Mutations in a nanobody directed at a polyketide cyclase

The target was a polyketide cyclase from Actinomycetes: MWTTGTHVDASPDVVWQILTDLDLWPKWGPTVSRARLTAGPLELGARGTVTTPVGISVPFEITDFEPEHRWAWKVAGIPATAHGVSPQQSGCRVWMSSPVWAPAYLPVLAVAVHRIAEMAEHVNAG

The starting nanobody, numbered sequentially rather than by an antibody scheme, was: QVQLQESGGGLVQPGGSLRLSCAASGTTNSLFLMGWYRQAPGKERELVASIHENDSTTYAESVEGRFTISRDNVKNTLYLQMNSLKPEDTAMYYCRDETDASWGQGTQVTVSS

Folding the sequences together gives this model.
Amino acid sequence: MWTTGTHVDASPDVVWQILTDLDLWPKWGPTVSRARLTAGPLELGARGTVTTPVGISVPFEITDFEPEHRWAWKVAGIPATAHGVSPQQSGCRVWMSSPVWAPAYLPVLAVAVHRIAEMAEHVNAG
Amino acid sequence: QVQLQESGGGLVQPGGSLRLSCAASGTTNSLFLMGWYRQAPGKERELVASIHENDSTTYAESVEGRFTISRDNVKNTLYLQMNSLKPEDTAMYYCRDETDASWGQGTQVTVSS
């Protein structure tokens, strides 16, 4: 997998909340305009729908879920990105990975991790 | 797919030292976020130490000051230097690529008098 990440001057718990709150995905995910779960909470095996900015909706399924640490998914039945947070002595580090066959998606993930860092640091400053 | 192979475990007396190695293959970003975990009999697997691509490290409180995580990106190898070993450190030790969620097979460390 191809991985990018950035330091976040905020609690890893805040970053995890931003990563797992589907209402916030459009705020940091450049390719997401809306996301919904079919039922229940975000957890291993959870299914839902993501909608692109051009209005195309595709199903997703959570394939890896480690609370407070990482999650990964399939989109339209295809293994897609992974997302996580790792504690540091000061703050934390948010990271995202693209599949080995999709290195060109890495710049999109780089935008996403920077947006999450800004969002988390605003919460911490408030 | 990342493949991980641990080595360097063994039997050691209290106060002794061991150096664990984890050889990685198949990764495309050499060792971006790596961790050492351990699992003692009857216990949950726990994080012992982690290292980021910028060499930032974290340690479990129980091992801080005694264990040192490091890596060699040329050899794609992760290390755990374990000093001042205690019987409580007895466990199966696993390396993990955190971004790929890949585990090694484990190497046994036994600290016994």
């Amino acid at each position: 997998m191809w991985t990018t990440g950035t330091h976040v001057d905020a609690s890893p718990d805040v970053v995890w909340q931003i990563l797992t709150d589907l209402d916030l995905w459009p705020k940091w995910g450049p390719t997401v305009s809306r996301a919904r779960l079919t039922a229940g909470p975000l957890e291993l095996g959870a299914r839902g729908t993501v909608t692109t900015p051009v209005g195309i909706s595709v199903p997703f399924e959570i394939t890896d879920f480690e609370p407070e640490h990482r999650w990964a998914w399939k989109v339209a039945g295809i293994p897609a990105t992974a997302h996580g947070v790792s504690p540091q002595q000061s703050g934390c580090r948010v990271w995202m990975s693209s599949p080995v066959w999709a290195p060109a998606y890495l710049p999109v993930l780089a935008v996403a991790v920077h947006r999450i860092a800004e969002m988390a640091e605003h919460v911490n400053a408030g | 797919q990342v493949q991980l192979q641990e080595s360097g475990g063994g039997l050691v007396q209290p106060g002794g030292s061991l150096r664990l190695s984890c050889a990685a293959s198949g990764t495309t970003n050499s060792l971006f976020l790596m961790g050492w975990y351990r699992q003692a009999p009857g216990k949950e697997r726990e994080l012992v130490a982690s290292i980021h691509e910028n060499d930032s490290t974290t340690y479990a409180e129980s091992v801080e000051g005694r264990f040192t995580i490091s890596r060699d990106n040329v050899k794609n190898t992760l290390y755990l230097q374990m000093n001042s070993l205690k019987p409580e450190d007895t466990a199966m030790y696993y390396c993990r690529d955190e971004t790929d969620a890949s585990w090694g097979q484990g190497t046994q460390v036994t600290v016994s008098s």

All structures and changes in binding were computed, not measured in the laboratory.

Under p.Thr28Phe and p.Asn29Val, the interface was predicted to become far weaker. In the starting nanobody, both CDR1 residues lay against target Trp2, and Asn29 hydrogen-bonded to the backbone of target Thr3. The variant could not be placed reliably, so no new contacts explained the loss. The starting design remained the current lead.

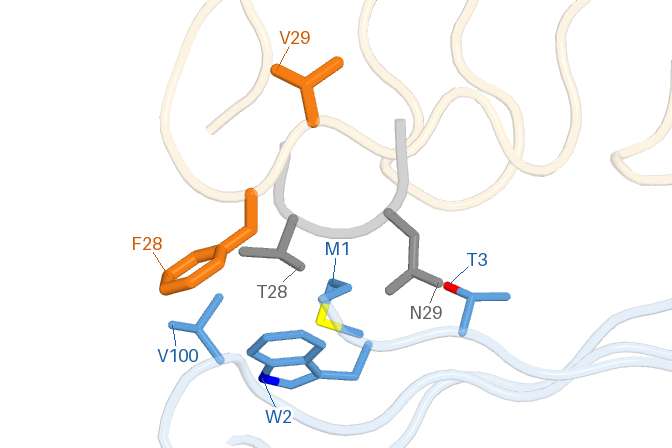
The sites of p.Thr28Phe and p.Asn29Val, with old side chains in gray, new ones in orange, and target Met1, Trp2, Thr3 and Val100 in blue. Dashes in these pictures mark polar contacts in a single prediction; a bond that most other predictions lack is treated as absent in the text.

By the model's reckoning, the variant with p.Glu53Asp and p.Thr58Tyr was a stronger binder than the current lead. In CDR2, the shorter Asp53 kept the salt bridge to target Arg93. Thr58 had only grazed target Pro87, whereas Tyr58 rested on both Pro87 and Gln88. Aromatic rings pack well against proline, which may have helped. Elsewhere, binder Phe32 gained contact with target Arg93, while hydrogen bonds to target Thr3 and His69 were lost. Both mutations were carried forward.

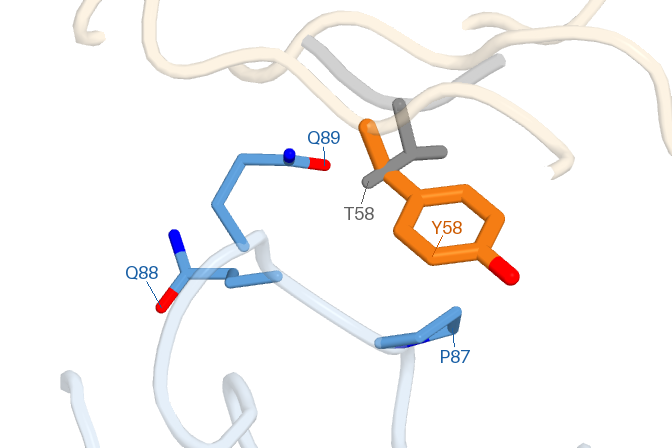
The mutation p.Thr58Tyr beside target Pro87, Gln88 and Gln89.

A variant carrying p.Asp53Glu and p.Ser56Ile was built from the current lead and was predicted to be the weaker binder. The restored Glu53 still paired with target Arg93, but binder Phe32 no longer reached that arginine. Ser56 had hydrogen-bonded to target Gln88, which the nonpolar Ile56 merely brushed. Either CDR2 change could have been responsible.

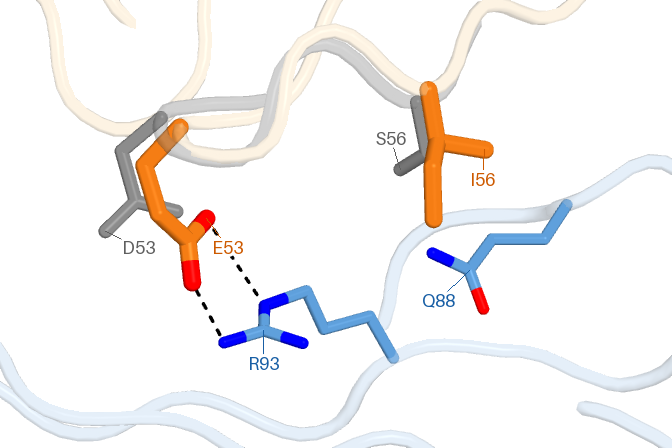
The mutations p.Asp53Glu and p.Ser56Ile with target Gln88 and Arg93.

With p.Arg96Ser and p.Ala101Pro, the modelled interface became much weaker. In CDR3, Arg96 had formed a salt bridge with target Glu66, and Ala101 had sat against target Arg70. No dependable binding arrangement emerged. Serine cannot supply the charge and proline restricts the backbone, so both were plausible causes.

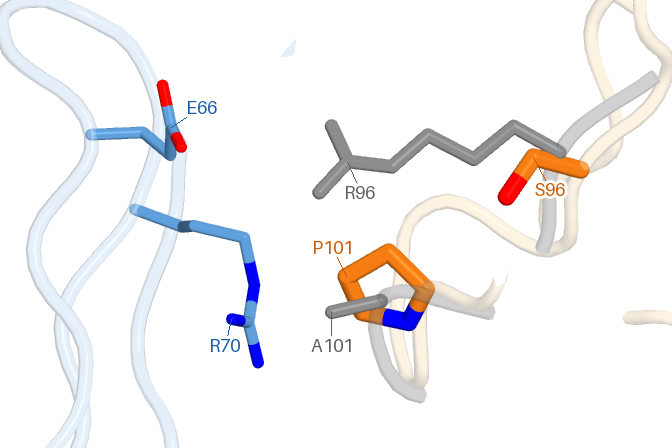
The mutations p.Arg96Ser and p.Ala101Pro with target Glu66 and Arg70.

The model judged the variant with p.Tyr58Thr and p.Ala101Gly a weaker binder than the current lead. Threonine reduced the packing on target Pro87 and Gln88 to a marginal touch on Pro87, and glycine, lacking alanine's methyl group, scarcely reached target Arg70. The loss of contact surface at one or both sites probably explained the decline.

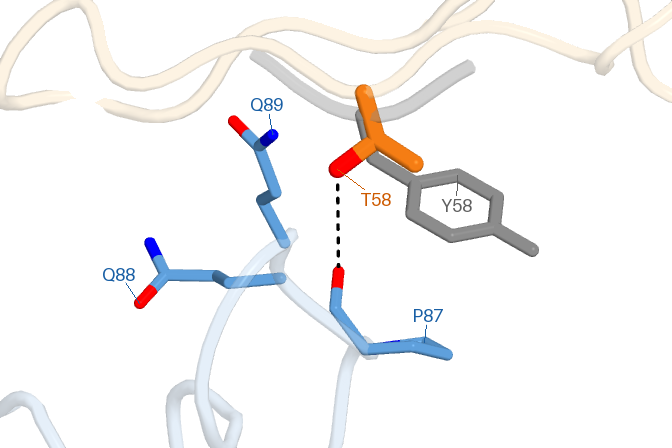
The mutation p.Tyr58Thr beside target Pro87, Gln88 and Gln89.

Introducing p.Phe32Leu and p.Tyr59Gln into the current lead gave a weaker predicted binder. Phe32 of CDR1 had spanned target Thr3, Thr4, Arg93 and Trp95, all on strands, whereas Leu32 made no lasting contact. In CDR2, Gln59 turned a faint touch on target Gln89 into a backbone hydrogen bond, which apparently did not make up for the missing ring.

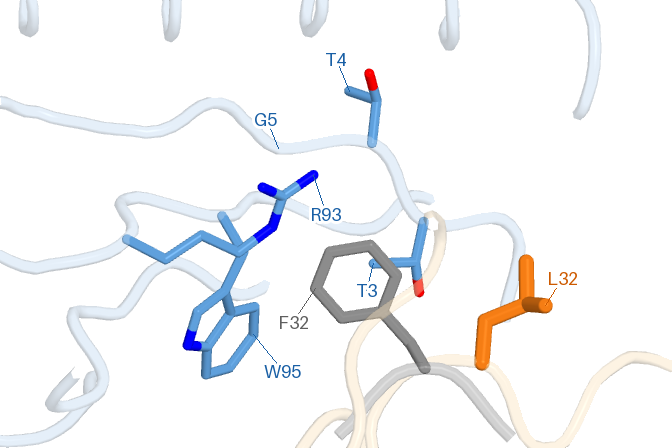
The mutation p.Phe32Leu among target Thr3, Thr4, Gly5, Arg93 and Trp95.

Under p.His52Asp and p.Thr99Val, the interface was predicted to become far stronger. His52 of CDR2 had touched target Gln88 and hydrogen-bonded to target Arg93. Asp52 hydrogen-bonded to Gln88, as binder Ser56 ceased to, and joined binder Asp53 in salt-bridging Arg93. In CDR3, Val99 kept threonine's backbone hydrogen bond to target Arg70 and its contact with target Trp95, while exchanging a hydroxyl for a methyl. Better charge pairing and a less polar neighbour for the tryptophan could each have contributed. This variant became the current lead.

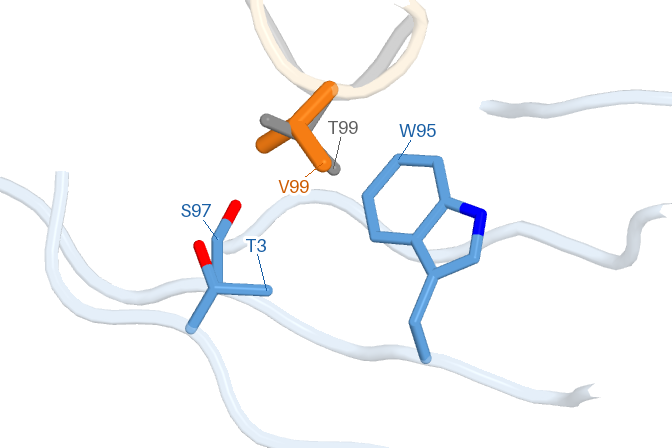
The mutation p.Thr99Val beside target Thr3, Trp95 and Ser97.

By the model's estimate, the variant with p.Phe32His and p.Tyr58Arg bound far more weakly than the current lead. Phe32 had covered the patch around target Trp95, and Tyr58 had lain on target Pro87 and Gln88. More polar side chains may have suited these surfaces poorly, but the variant's position was too uncertain to tell.

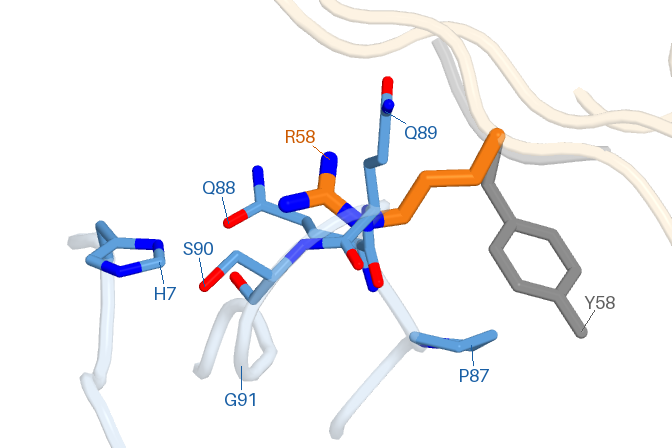
The mutation p.Tyr58Arg, with the variant laid onto the earlier design's pose, near target His7, Pro87, Gln88 and Gln89.

The variant with p.Ser56Leu and p.Val99Leu, derived from the current lead, was computed to be much the weaker binder. Ser56 had hardly met target Gln88, whereas Val99 had engaged target Arg70 and Trp95. No trustworthy pose was obtained. The longer leucine may have fitted badly at position 99, although the two mutations could not be separated.

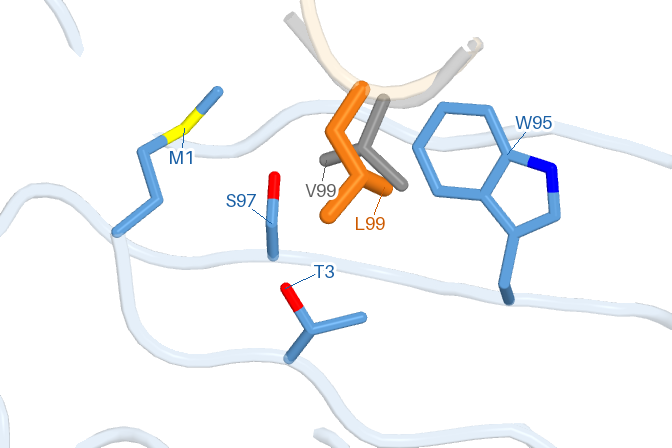
The mutation p.Val99Leu with target Met1, Thr3, Trp95 and Ser97.

With p.Asp53Tyr and p.Glu98Tyr, the predicted interface weakened greatly. Asp53 had formed a salt bridge with target Arg93, and Glu98 of CDR3 a backbone hydrogen bond with target Arg70. The new contacts could not be established, but tyrosine lacks the charge needed for that salt bridge, and its bulk might have disturbed either loop.

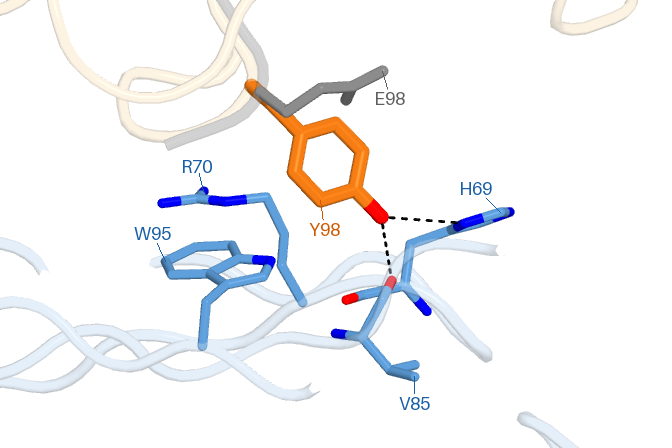
The mutation p.Glu98Tyr near target His69, Arg70, Val85 and Trp95.

According to the model, the variant with p.Phe32Ile and p.Asn54Asp was a far weaker binder than the current lead. Of the phenylalanine's target partners, Ile32 retained only Thr3. Binder Leu33 came against target Trp95, and binder Asn29 lost a hydrogen bond to target Met1. In CDR2, Asn54 had skimmed target Arg93, yet Asp54 made no persistent contact, so another acid near that arginine did not yield another salt bridge.

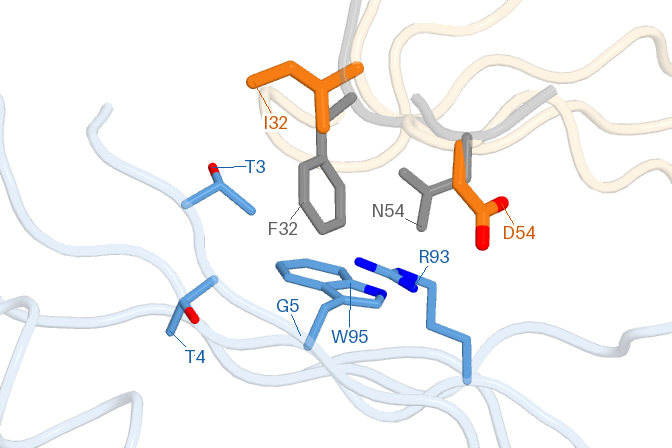
The mutations p.Phe32Ile and p.Asn54Asp with target Thr3, Thr4, Arg93 and Trp95.

A variant bearing p.Phe32Asp and p.Asp52Glu was made from the current lead, and its predicted binding was far weaker. Glu52 preserved the hydrogen bond to target Gln88 and the salt bridge to target Arg93. The small, charged Asp32, however, kept only a glancing contact with target Thr3. This pointed to the loss of the ring as the likelier cause, even though binder Leu33 again met target Trp95.

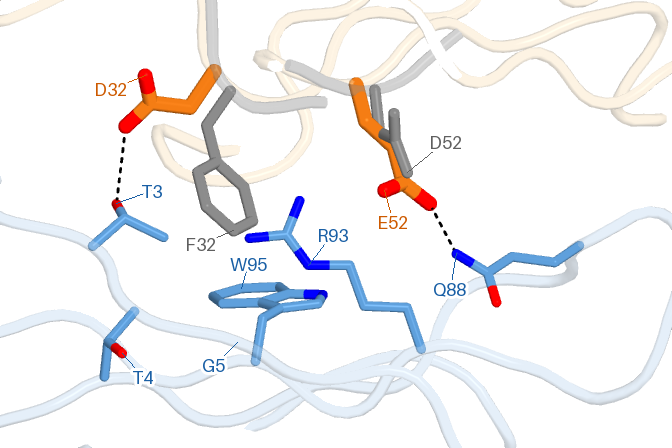
The mutations p.Phe32Asp and p.Asp52Glu with target Thr3, Gln88, Arg93 and Trp95.

Under p.Thr57Ile and p.Ala101Ser, the computed interface became weaker. Position 57 of CDR2 stayed at the fringe of target Gln89 with either side chain. Ala101 had rested on target Arg70, whereas Ser101 made only fleeting contact with target Asp64, Glu66 and Arg70. As with the earlier glycine, the change suggested that a plain methyl group packed better there.

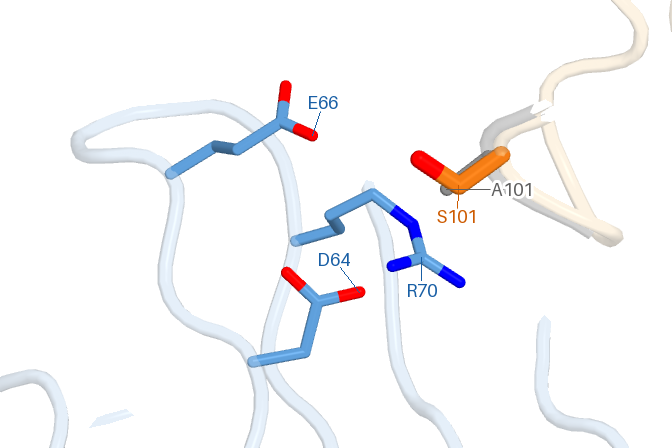
The mutation p.Ala101Ser beside target Asp64, Glu66 and Arg70.

The model rated the variant with p.Asn29Ser and p.Asp52Ile a much weaker binder than the current lead. Ser29 gave up asparagine's hydrogen bond to the backbone of target Met1. Ile52 still lay against target Arg93, but could form neither the salt bridge to it nor the hydrogen bond to target Gln88. New packing of binder Leu33 on target Ser86 and Trp95 seemingly could not replace these polar interactions.

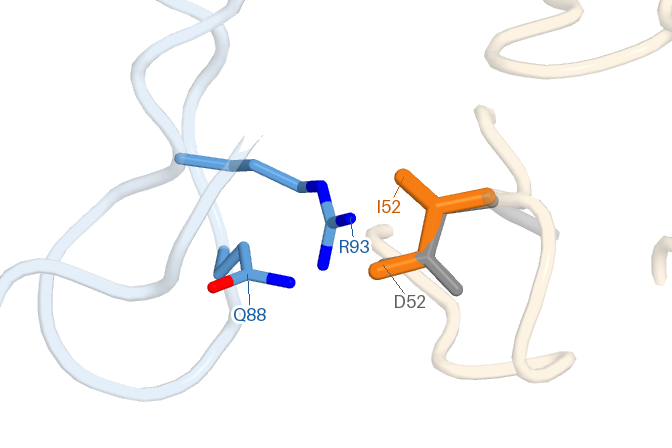
The mutation p.Asp52Ile beside target Gln88 and Arg93.

Built from the current lead with p.Phe32Val and p.Val99Phe, the next variant was predicted to bind far more weakly. Val32 only grazed target Thr3 and Arg93. Phe99 reached target Thr3 and Trp95 but lacked valine's backbone hydrogen bond to target Arg70. Binder Asp52, Asp53 and Glu98 also lost their respective bonds to target Gln88, Arg93 and Arg70, suggesting that the swap had unsettled the wider interface.

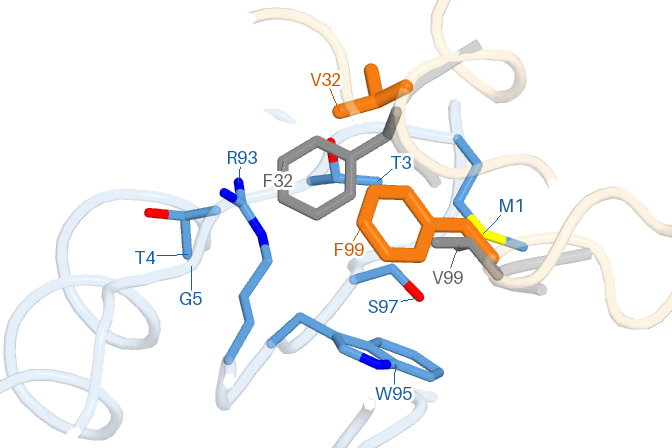
The mutations p.Phe32Val and p.Val99Phe with target Thr3, Thr4, Arg93, Trp95 and Ser97.

With p.Asn29Ser and p.Ser56Arg, the interface was predicted to become stronger. Ser29 again lost the bond to target Met1. Where Ser56 had scarcely reached target Gln88, the long Arg56 lay against both Gln88 and target His7, probably supplying the gain. Binder Thr57 also acquired a backbone-to-backbone hydrogen bond with target Gln89. Binder Phe32 left target Arg93, and binder Arg96 no longer sat close to the like charge of target Arg70. Because p.Asn29Ser was tolerated here, p.Asp52Ile looked the likelier cause of the earlier decline. This variant became the current lead.

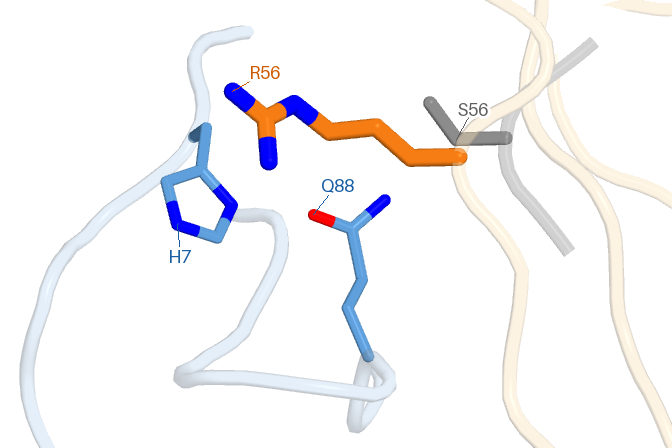
The mutation p.Ser56Arg beside target His7 and Gln88.

By the model's reckoning, the variant with p.Tyr58His and p.Val99Leu was a far weaker binder than the current lead. Tyr58 had covered target Pro87 and Gln88, while Val99 had fitted against target Thr3 and Trp95 and bonded through its backbone to target Arg70. The placement of the variant was unresolved. Both variants containing Leu99 had ended this way, which cast suspicion on the leucine, though it was never tested alone.

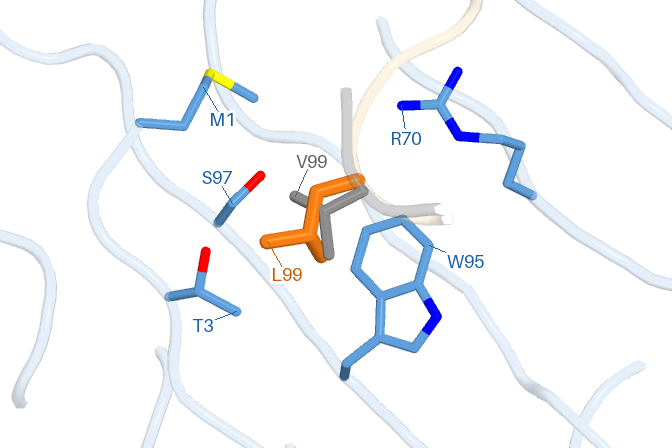
The mutation p.Val99Leu with target Met1, Thr3, Arg70, Trp95 and Ser97.

The best design overall carried p.Asn29Ser, p.His52Asp, p.Glu53Asp, p.Ser56Arg, p.Thr58Tyr and p.Thr99Val. Its interface was modelled with confidence, and it was predicted to bind far more strongly than the starting nanobody.

Its sequence was: QVQLQESGGGLVQPGGSLRLSCAASGTTSSLFLMGWYRQAPGKERELVASIDDNDRTYYAESVEGRFTISRDNVKNTLYLQMNSLKPEDTAMYYCRDEVDASWGQGTQVTVSS

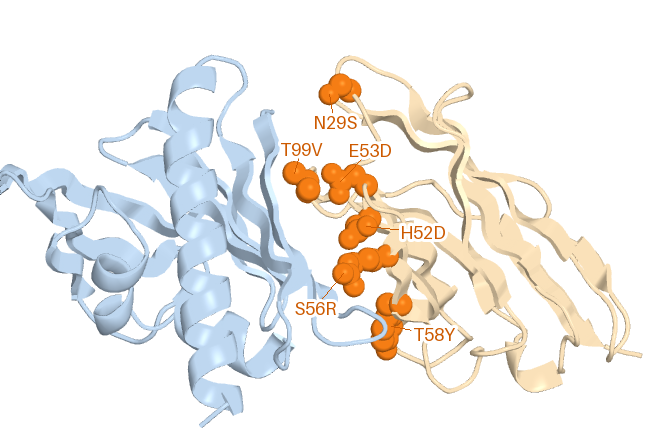
The whole final complex, with the target in pale blue, the binder in pale orange and the side chains that differ from the start as orange spheres.

Because mutations came in pairs, the preferences at single positions remained inferences. On the target strands bearing Thr3, Thr4 and Trp95, the predictions favored phenylalanine at binder position 32 and a compact valine at 99, with its backbone bonded to target Arg70. Opposite target Arg93, they favored acids at binder positions 52 and 53, both aspartate in the best design. Along the target loop at Gln88 and the adjoining Pro87, they favored the reach of arginine at binder position 56 and the broad ring of tyrosine at 58. The binder's framework added contacts there, Leu47 with target Pro87 and Glu64 with target Gln89, although neither was varied.

The predictions also favored keeping binder Arg96 opposite target Glu66 and binder Ala101 against target Arg70, whereas the contact made by binder Asn29 appeared dispensable. They disfavored variants that replaced the binder's Phe32 with an aliphatic or polar residue, enlarged Val99, removed the charge at 52, 53 or 96, placed a branched hydrophobic side chain at 56, or gave up Tyr58 or Ala101.